Engineer: How does a nanobody grip a stretch of beta sheet where hydrophobic side chains lie among acids, amides and arginines? Burying the first kind is favorable, but the others need new partners when they give up their water. The target is an SRPBCC domain-containing protein from Rhodobacterales.

Target sequence: MTDQITPDTIKSERFLAAPPERVFQAWADREQRLEWDVPGNDWVIAEFQQDFREDGIETSRFGPEGDPVAESFGRFLNIDPPHRIVSAGVMRSASTGEVTSATMMTLHLEAEGDGTRLTLIDQSVFLGKGETADMRRHGWEEILDKLTRYIEQEGDE

Starting nanobody: QVQLVESGGGLVQSGDSLRLSCTASGRSISFLSMGWYRQAPGKRRELVADIFLSGGTKYADSVKGRFTISRDNTKDTVYLQMNSLKPEDTAVYYCNAIDEERFEFYWGKGTQVTVSS

Structure prediction before any mutation:
């Protein structure tokens, strides 16, 4: 099997009925990230560490409960509250330890009316080790739907 | 390869203090961000405290004001001072390290802390 390196850019947009400061806090607050930042209904974040500052690290280990499949390791390159977060890092297979992709992620939050236009840009290279751009694209769509529900829920979060 | 060994766990009474230690080998902790997690039976592993190379610290809300994380680079050791212990603090406590140059994670095998009422 030939290892094929596949670059791809994934761009997703959402409108959220909350001001940019509220949406930004959902990304910047570790406890809030745990509520929405995995795809699907049966995956969980098993471990999450966040030093939320420029040059700080952010790490996540996630997958089905009791069976994590992926580890992300990232570093914040730019943080401009409440409008922008840029990070870069790698994804590893939790079972093999091999790097499966490298990514620069950009979050941009722009006020639009009483809410926020969220733009997420994921610029990646996929290294032919089981992780694909389509999986990442699908994962982001599910995560952003969960973020939207989290932000727009009534009651305490 | 980094190895982490926890110590200092035990059985104590509610209101007591304990100090956990985690000693690293194979890498100086001057290159590691370090922390403590805990897992009670039937529960998920949860953050207790982190101390990053940046100097930043993070504490779980349930332990703020009672627990203090610190490091001694000359001994390659990170500490968790646990004061005013409660039965809810009963768990296996795991040391964690992050090598920020290699983007790698390390875990210890854990030490049991039991707080009786």
């Amino acid at each position: 099997m030939t290892d094929q390196i596949t670059p791809d850019t994934i761009k997703s947009e959402r409108f959220l009925a909350a001001p940019p400061e509220r949406v930004f806090q959902a990304w910047a607050d570790r406890e809030q990230r745990l509520e929405w930042d995995v795809p699907g209904n049966d995956w969980v974040i098993a471990e999450f560490q966040q030093d939320f500052r420029e040059d700080g690290i952010e790490t996540s280990r996630f997958g089905p409960e009791g069976d994590p499949v992926a580890e992300s390791f990232g570093r914040f390159l730019n943080i401009d509250p409440p409008h922008r977060i840029v990070s870069a890092g790698v994804m590893r297979s939790a079972s093999t330890g091999e790097v499966t992709s490298a990514t620069m992620m950009t979050l941009h939050l722009e006020a639009e009316g009483d809410g926020t236009r969220l733009t997420l840009i994921d610029q990646s290279v996929f290294l032919g080790k089981g992780e694909t751009a389509d999986m990442r694209r699908h994962g982001w769509e599910e995560i952003l739907d969960k973020l939207t529900r989290y932000i727009e829920q009534e009651g305490d979060e | 390869q980094v190895q982490l060994v926890e110590s200092g766990g035990g059985l104590v009474q509610s209101g007591d203090s304990l100090r956990l230690s985690c000693t690293a080998s194979g890498r100086s902790i001057s290159f590691l961000s370090m922390g403590w997690y805990r897992q009670a039976p039937g529960k998920r592993r949860e953050l207790v405290a982190d101390i990053f190379l940046s100097g930043g610290t993070k504490y779980a809300d349930s332990v703020k004001g009672r627990f203090t994380i610190s490091r001694d680079n000359t001994k390659d050791t990170v500490y968790l001072q646990m004061n005013s212990l409660k039965p809810e603090d009963t768990a296996v406590y795991y040391c964690n390290a992050i090598d920020e140059e290699r983007f790698e994670f390390y875990w210890g095998k854990g030490t049991q802390v039991t707080v009786s009422s």

Analyst: Every structure and every change in binding described here is predicted, and none is measured. Numbering runs sequentially along each chain, without an antibody scheme.

Engineer: What does K58N do in the binder's CDR2?

Analyst: Predicted affinity increases. Lys58 has no lasting contact with the target, whereas Asn58 hydrogen bonds to the backbone of target Gln50. A short amide probably meets that backbone more readily than a long, flexible lysine. This variant becomes the working design.

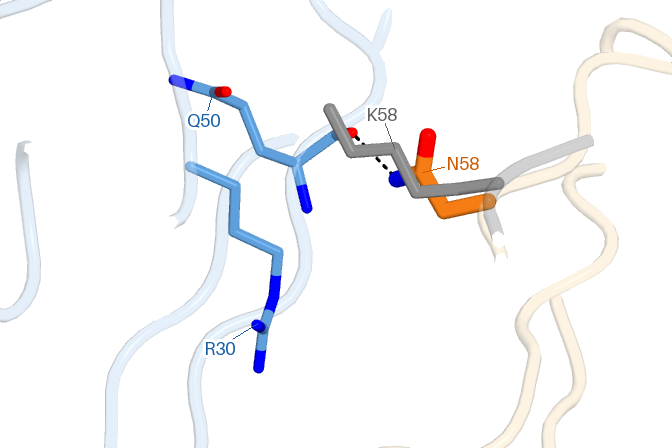
K58N near target Arg30 and Gln50, with the old side chain gray, the new one orange and target residues blue. These views use one predicted model apiece and draw its polar contacts as dashes; some don't hold up in repeat predictions, and the text doesn't count them.

Engineer: And I98Q, in CDR3?

Analyst: Computed binding goes down sharply. Ile98 rests against target Gln49, Ile57, Thr59 and Phe73, and with glutamine there is no reliable bound model. An amide likely pays too much to shed water in this largely nonpolar spot. Ile98 stays.

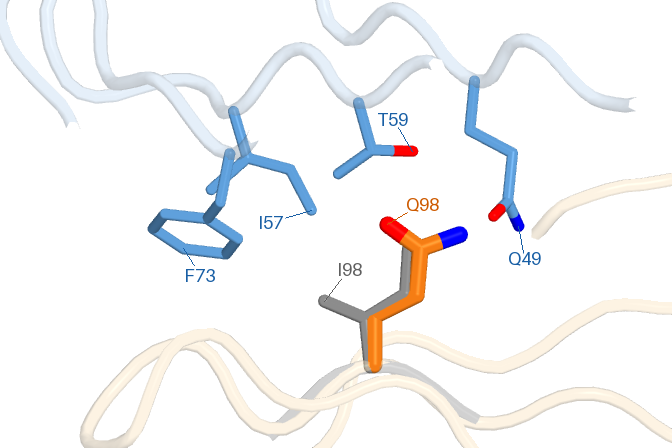
I98Q overlaid on the earlier pose, with target Gln49, Ile57, Thr59 and Phe73.

Engineer: What about S54R and N58W in CDR2, with F105R in CDR3?

Analyst: The set is predicted to be strongly deleterious and is dropped. In the working design, Ser54 hydrogen bonds to target Asp51, Asn58 to the target's Gln50 backbone, and Phe105 lies on target Thr59, Glu71 and Phe73. The variant cannot be placed with confidence. Replacing a packed ring with a charge may be costly, but the three effects cannot be separated.

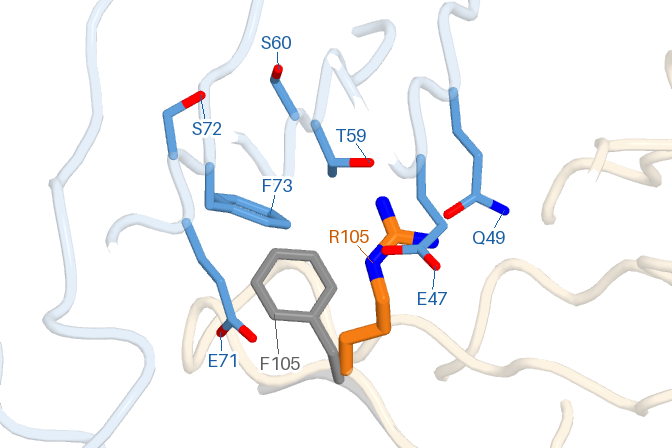
F105R overlaid on the earlier pose, with target residues including Thr59, Glu71 and Phe73.

Engineer: How do D50S and S54A fare, both in CDR2?

Analyst: They are predicted to be about neutral, so the working design stands. Ser50 keeps the hydrogen bond that Asp50 makes to target Gln49. Ala54 gives up the bond to target Asp51 and only grazes target Arg53. The Ser54 hydroxyl seems dispensable, unless the two mutations offset each other.

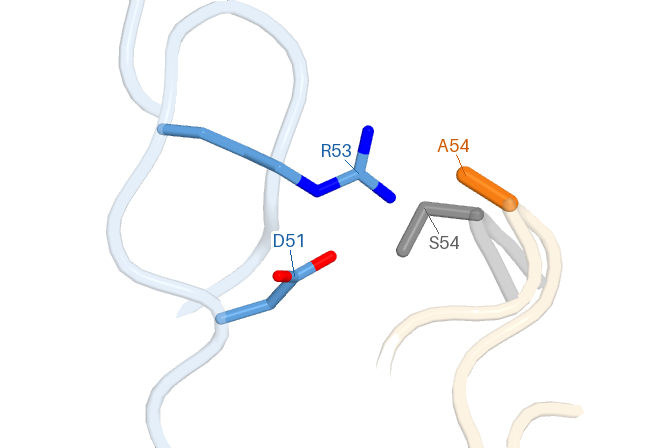
S54A beside target Asp51 and Arg53.

Engineer: Suppose G56H in CDR2 joins N96D and F105I in CDR3.

Analyst: Predicted affinity decreases greatly, and none is kept. Gly56 only brushes target Arg53, but Asn96 hydrogen bonds to target Gln49 and Phe105 supplies a broad ring. No dependable complex emerges. Aspartate could bring charge into a sheltered spot, and isoleucine could cover too little surface, though histidine may also contribute.

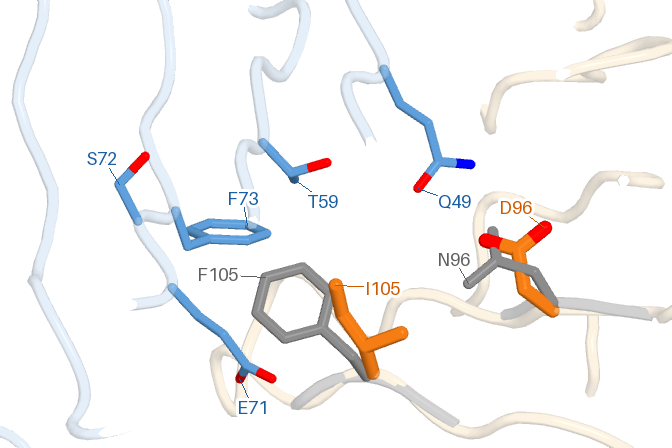
F105I and N96D overlaid on the earlier pose, with target Gln49, Thr59, Glu71, Ser72 and Phe73.

Engineer: What happens with F52W in CDR2 and F103G in CDR3?

Analyst: The pair is predicted to weaken binding severely, so both phenylalanines remain. Phe52 sits against target Gln49, Gln50, Asp51 and Ile57. Phe103 covers target Phe73 and Val90 while its backbone bonds to target Arg92. The variant has no trustworthy placement. Glycine removes a ring and may loosen the loop, while tryptophan needs more room, and either could matter.

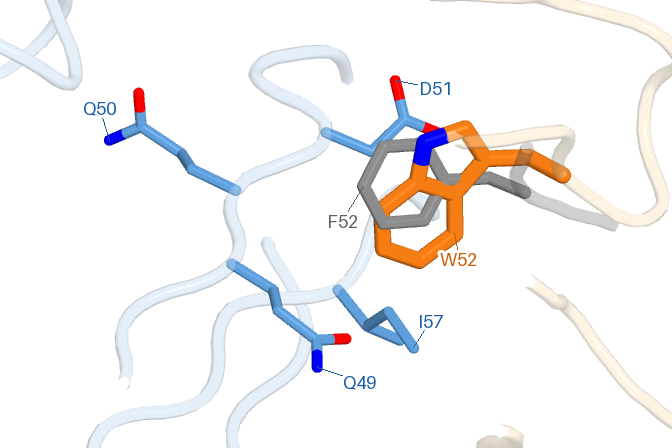
F52W with target Gln49, Gln50, Asp51 and Ile57.

Engineer: And F105D alone?

Analyst: Computed binding falls steeply, and Phe105 is retained. Its ring covers target Thr59, Glu71 and Phe73, whereas aspartate yields no convincing complex. The likely cost is lost packing, compounded by a negative charge next to the target's Glu71.

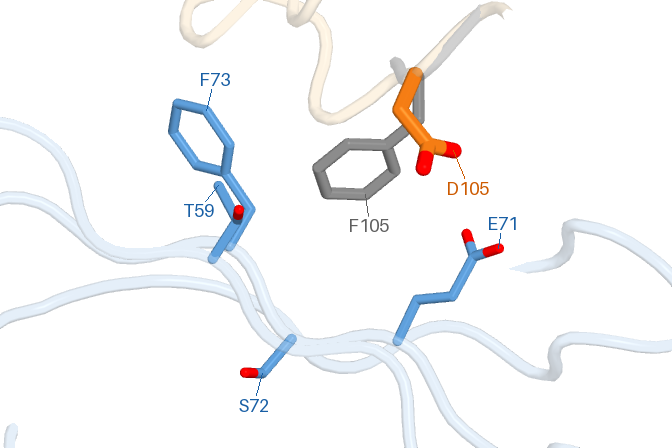
F105D overlaid on the earlier pose, with target Thr59, Glu71, Ser72 and Phe73.

Engineer: What do R102Q and E104L do in CDR3?

Analyst: They are predicted to be beneficial, and both enter the working design. Arg102 scarcely reaches target Arg92, while Gln102 makes a backbone hydrogen bond to it. Glu104 has no stable contact, and Leu104 lightly touches the same arginine. Removing a positive charge may let the loop settle nearer target Arg92, although neither mutation is tested alone.

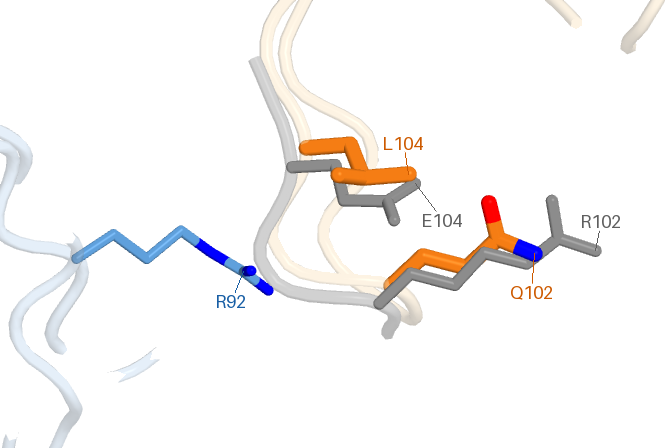
R102Q and E104L around target Arg92.

Engineer: How about N96L, F103N and L104Y in the same loop?

Analyst: Predicted affinity decreases by a wide margin, so the working design is unchanged. Leucine cannot reproduce the Asn96 hydrogen bond to target Gln49, and asparagine is a small, polar substitute for the ring on target Phe73 and Val90. Leu104 has little contact to lose. With no credible bound arrangement, these remain possible causes only.

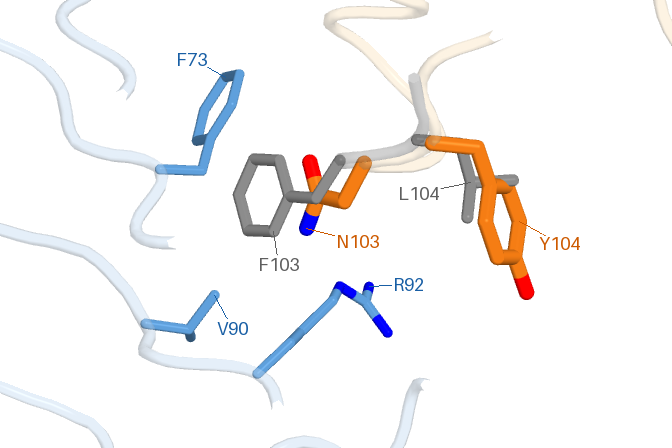
F103N and L104Y overlaid on the earlier pose, with target Phe73, Val90 and Arg92.

Engineer: What does F52W do by itself?

Analyst: It is predicted to be strongly deleterious, and Phe52 stays. The phenyl ring fits against target Gln49, Gln50, Asp51 and Ile57, but the tryptophan variant has no reliable pose. The larger indole may be hard to accommodate with the surrounding binder residues as they are.

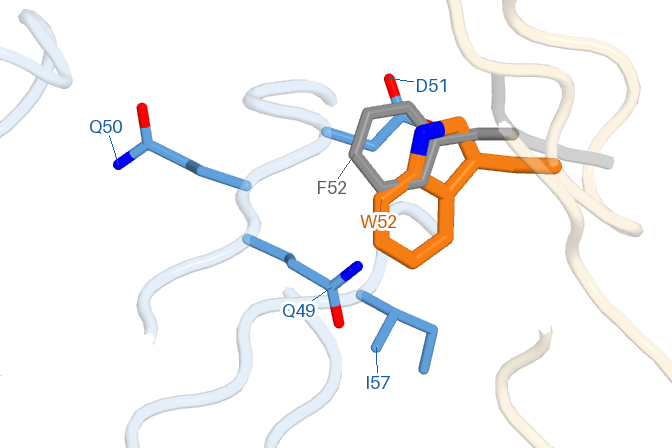
F52W beside target Gln49, Gln50, Asp51 and Ile57.

Engineer: And E100Y, in CDR3?

Analyst: Computed binding goes far down, so Glu100 is kept. It leans on target Ile57 and Phe73 and forms a salt bridge with target Arg75. Tyrosine gives no well-defined complex. Glutamate plausibly suits this spot because its methylenes can meet nonpolar surface while its charged tip lies near the arginine.

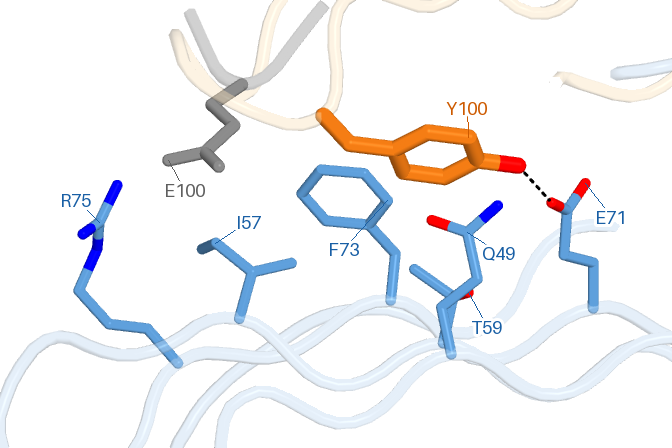
E100Y with target residues including Ile57, Phe73 and Arg75.

Engineer: What about F31Y in CDR1, with F52W and G56N in CDR2?

Analyst: Together they are predicted to strengthen binding, and all three join the working design. Tyr31, like Phe31, makes no persistent contact. Trp52 covers the same four target residues as Phe52. Asn56 adds a hydrogen bond to target Asp51, where glycine only skims target Arg53.

The wider interface shifts too. Binder Leu47 gains target Gln49, binder Arg44 loses target Val44, and Phe103 replaces Ile98 against target Ile57. Glu100 trades its salt bridge with target Arg75 for a backbone hydrogen bond. Since F52W alone is predicted to be deleterious, its companions evidently matter. Asn56 may anchor the loop so that the indole fits, but an indirect role for Tyr31 is possible.

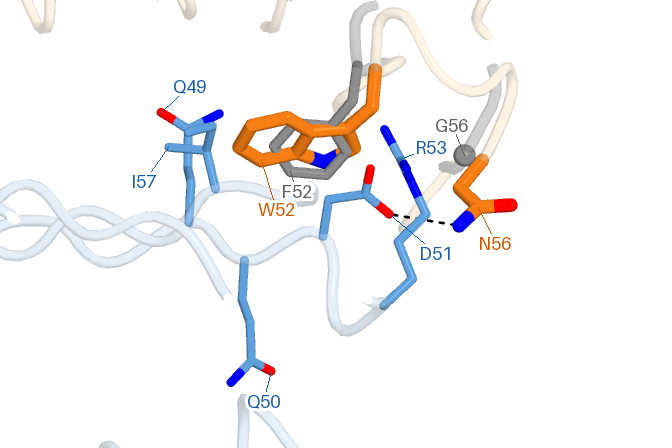
F52W and G56N with target Gln49, Gln50, Asp51, Arg53 and Ile57.

Engineer: How do W52G and E100D fare?

Analyst: There is a large decrease in predicted affinity, and neither is adopted. Glycine removes the whole ring lying across target Gln49 to Asp51 and Ile57. Aspartate keeps the charge of Glu100 but may be too short to rest on target Ile57. The variant's placement is uncertain, as is each mutation's share.

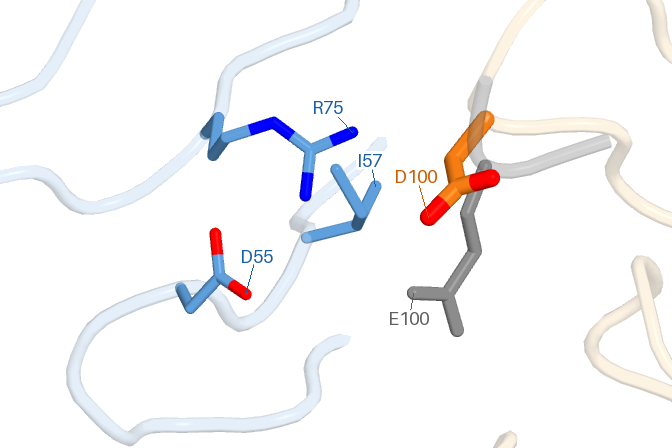
E100D overlaid on the earlier pose, with target Asp55, Ile57 and Arg75.

Engineer: What follows from D50Y with F103N?

Analyst: Computed binding drops heavily, and the pair is set aside. Asp50 hydrogen bonds to target Gln49, and Phe103 now spans target Ile57, Phe73 and Val90. No secure pose remains. Tyrosine might crowd the first contact, while asparagine would probably leave the hydrophobic patch poorly covered.

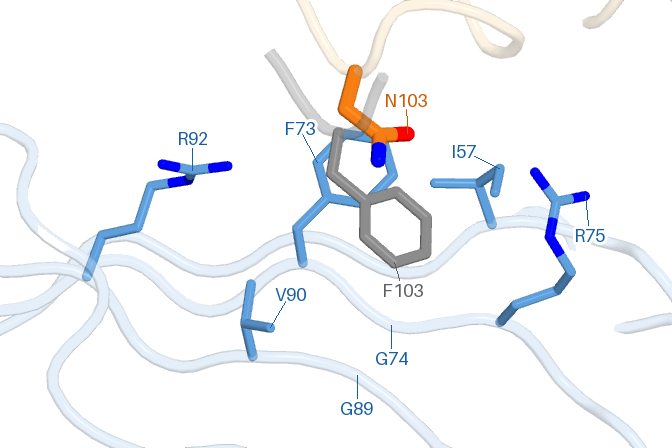
F103N with target residues including Ile57, Phe73, Val90 and Arg92.

Engineer: And N58M with F103Y?

Analyst: This variant is predicted to weaken binding greatly, so the working design holds. Methionine lacks the amide that bonds to the target's Gln50 backbone, and tyrosine brings a hydroxyl toward the nonpolar patch under Phe103. Even that small addition may fit badly, but without a dependable complex or a single mutation, the cause is unresolved.

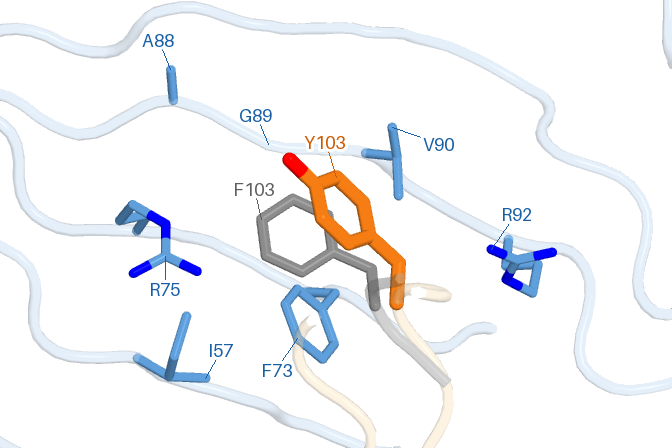
F103Y with target residues including Ile57, Phe73, Ala88 and Val90.

Engineer: What about D50E, E100V and L104D?

Analyst: They are predicted to be highly deleterious, and none carries forward. A longer acid at binder position 50 could misalign the bond to target Gln49. Valine lacks the reach and charge of Glu100 near target Ile57 and Arg75, and aspartate puts charge where Leu104 grazes target Phe73 and Arg92. There is no reliable structure to distinguish these explanations.

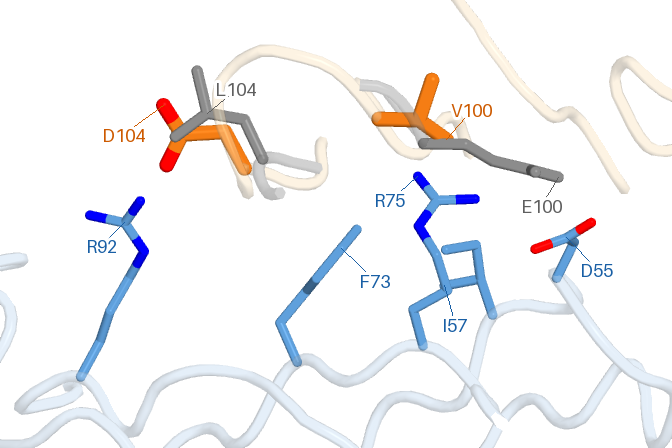
E100V and L104D with target Asp55, Ile57, Phe73, Arg75 and Arg92.

Engineer: What do S54A and F105W do together?

Analyst: Computed binding goes up, and both are kept. Trp105 preserves packing on target Thr59 and Phe73, exchanges target Glu71 for Glu47, and adds a hydrogen bond to that threonine. Ala54 loses the serine's bonds to target Asp51 and Arg53. Elsewhere, binder Arg44 regains target Val44, and Leu104 settles onto target Arg92. The indole, a broad ring with a hydrogen bond donor, offers a plausible explanation, though no variant isolates it.

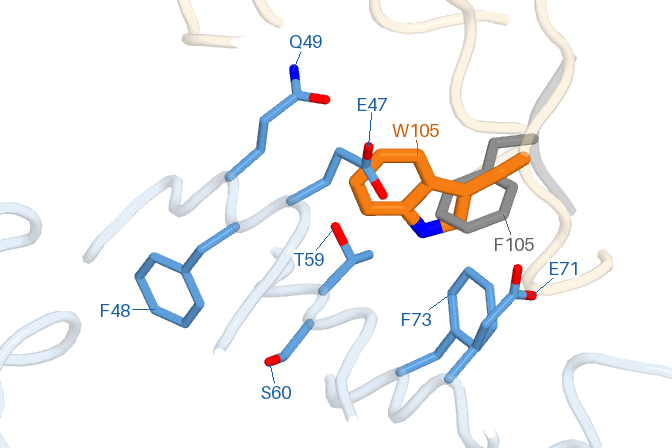
F105W with target residues including Glu47, Thr59, Glu71 and Phe73.

Engineer: Which design is best overall?

Analyst: The one just reached, carrying F31Y, F52W, S54A, G56N, K58N, R102Q, E104L and F105W. Its predicted binding is far stronger than that of the starting nanobody, and its interface is modelled with confidence.

Final sequence: QVQLVESGGGLVQSGDSLRLSCTASGRSISYLSMGWYRQAPGKRRELVADIWLAGNTNYADSVKGRFTISRDNTKDTVYLQMNSLKPEDTAVYYCNAIDEEQFLWYWGKGTQVTVSS

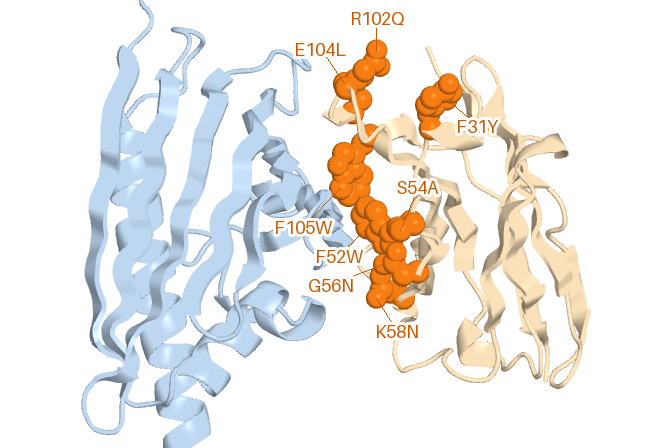
The whole final complex, with the target pale blue, the binder pale orange and side chains that differ from the start as orange spheres.

Engineer: So what does this target want from a binder?

Analyst: The predictions favor a hydrophobic CDR3 surface over target Ile57, Thr59, Phe73 and Val90. That means binder Ile98, Phe103 and a large aromatic at 105, with tryptophan in the best design. Beside them they favor Glu100 near target Arg75, and backbone hydrogen bonds from binder positions 102 and 103 to target Arg92.

Along the target's polar strand, they favor short hydrogen bonding side chains: binder Asp50 and Asn96 for target Gln49, and Asn56 for target Asp51. Asn58 is predicted to help when introduced, although its bond is not among the final contacts. Binder position 52 calls for a ring, with tryptophan favored only alongside Tyr31 and Asn56, while position 54 tolerates alanine. The framework contributes too, with Tyr37 bonding to the target's Phe48 backbone, and Arg44 and Arg45 pairing with target Glu65 and Glu47.

The clearest things to avoid in the binder are glutamine at 98, aspartate at 105 and tyrosine at 100. Every replacement of Phe103 also comes with much weaker predicted binding, though always alongside other mutations. Overall, the predictions favor keeping the nonpolar patch covered and giving its polar border compact hydrogen bonding partners.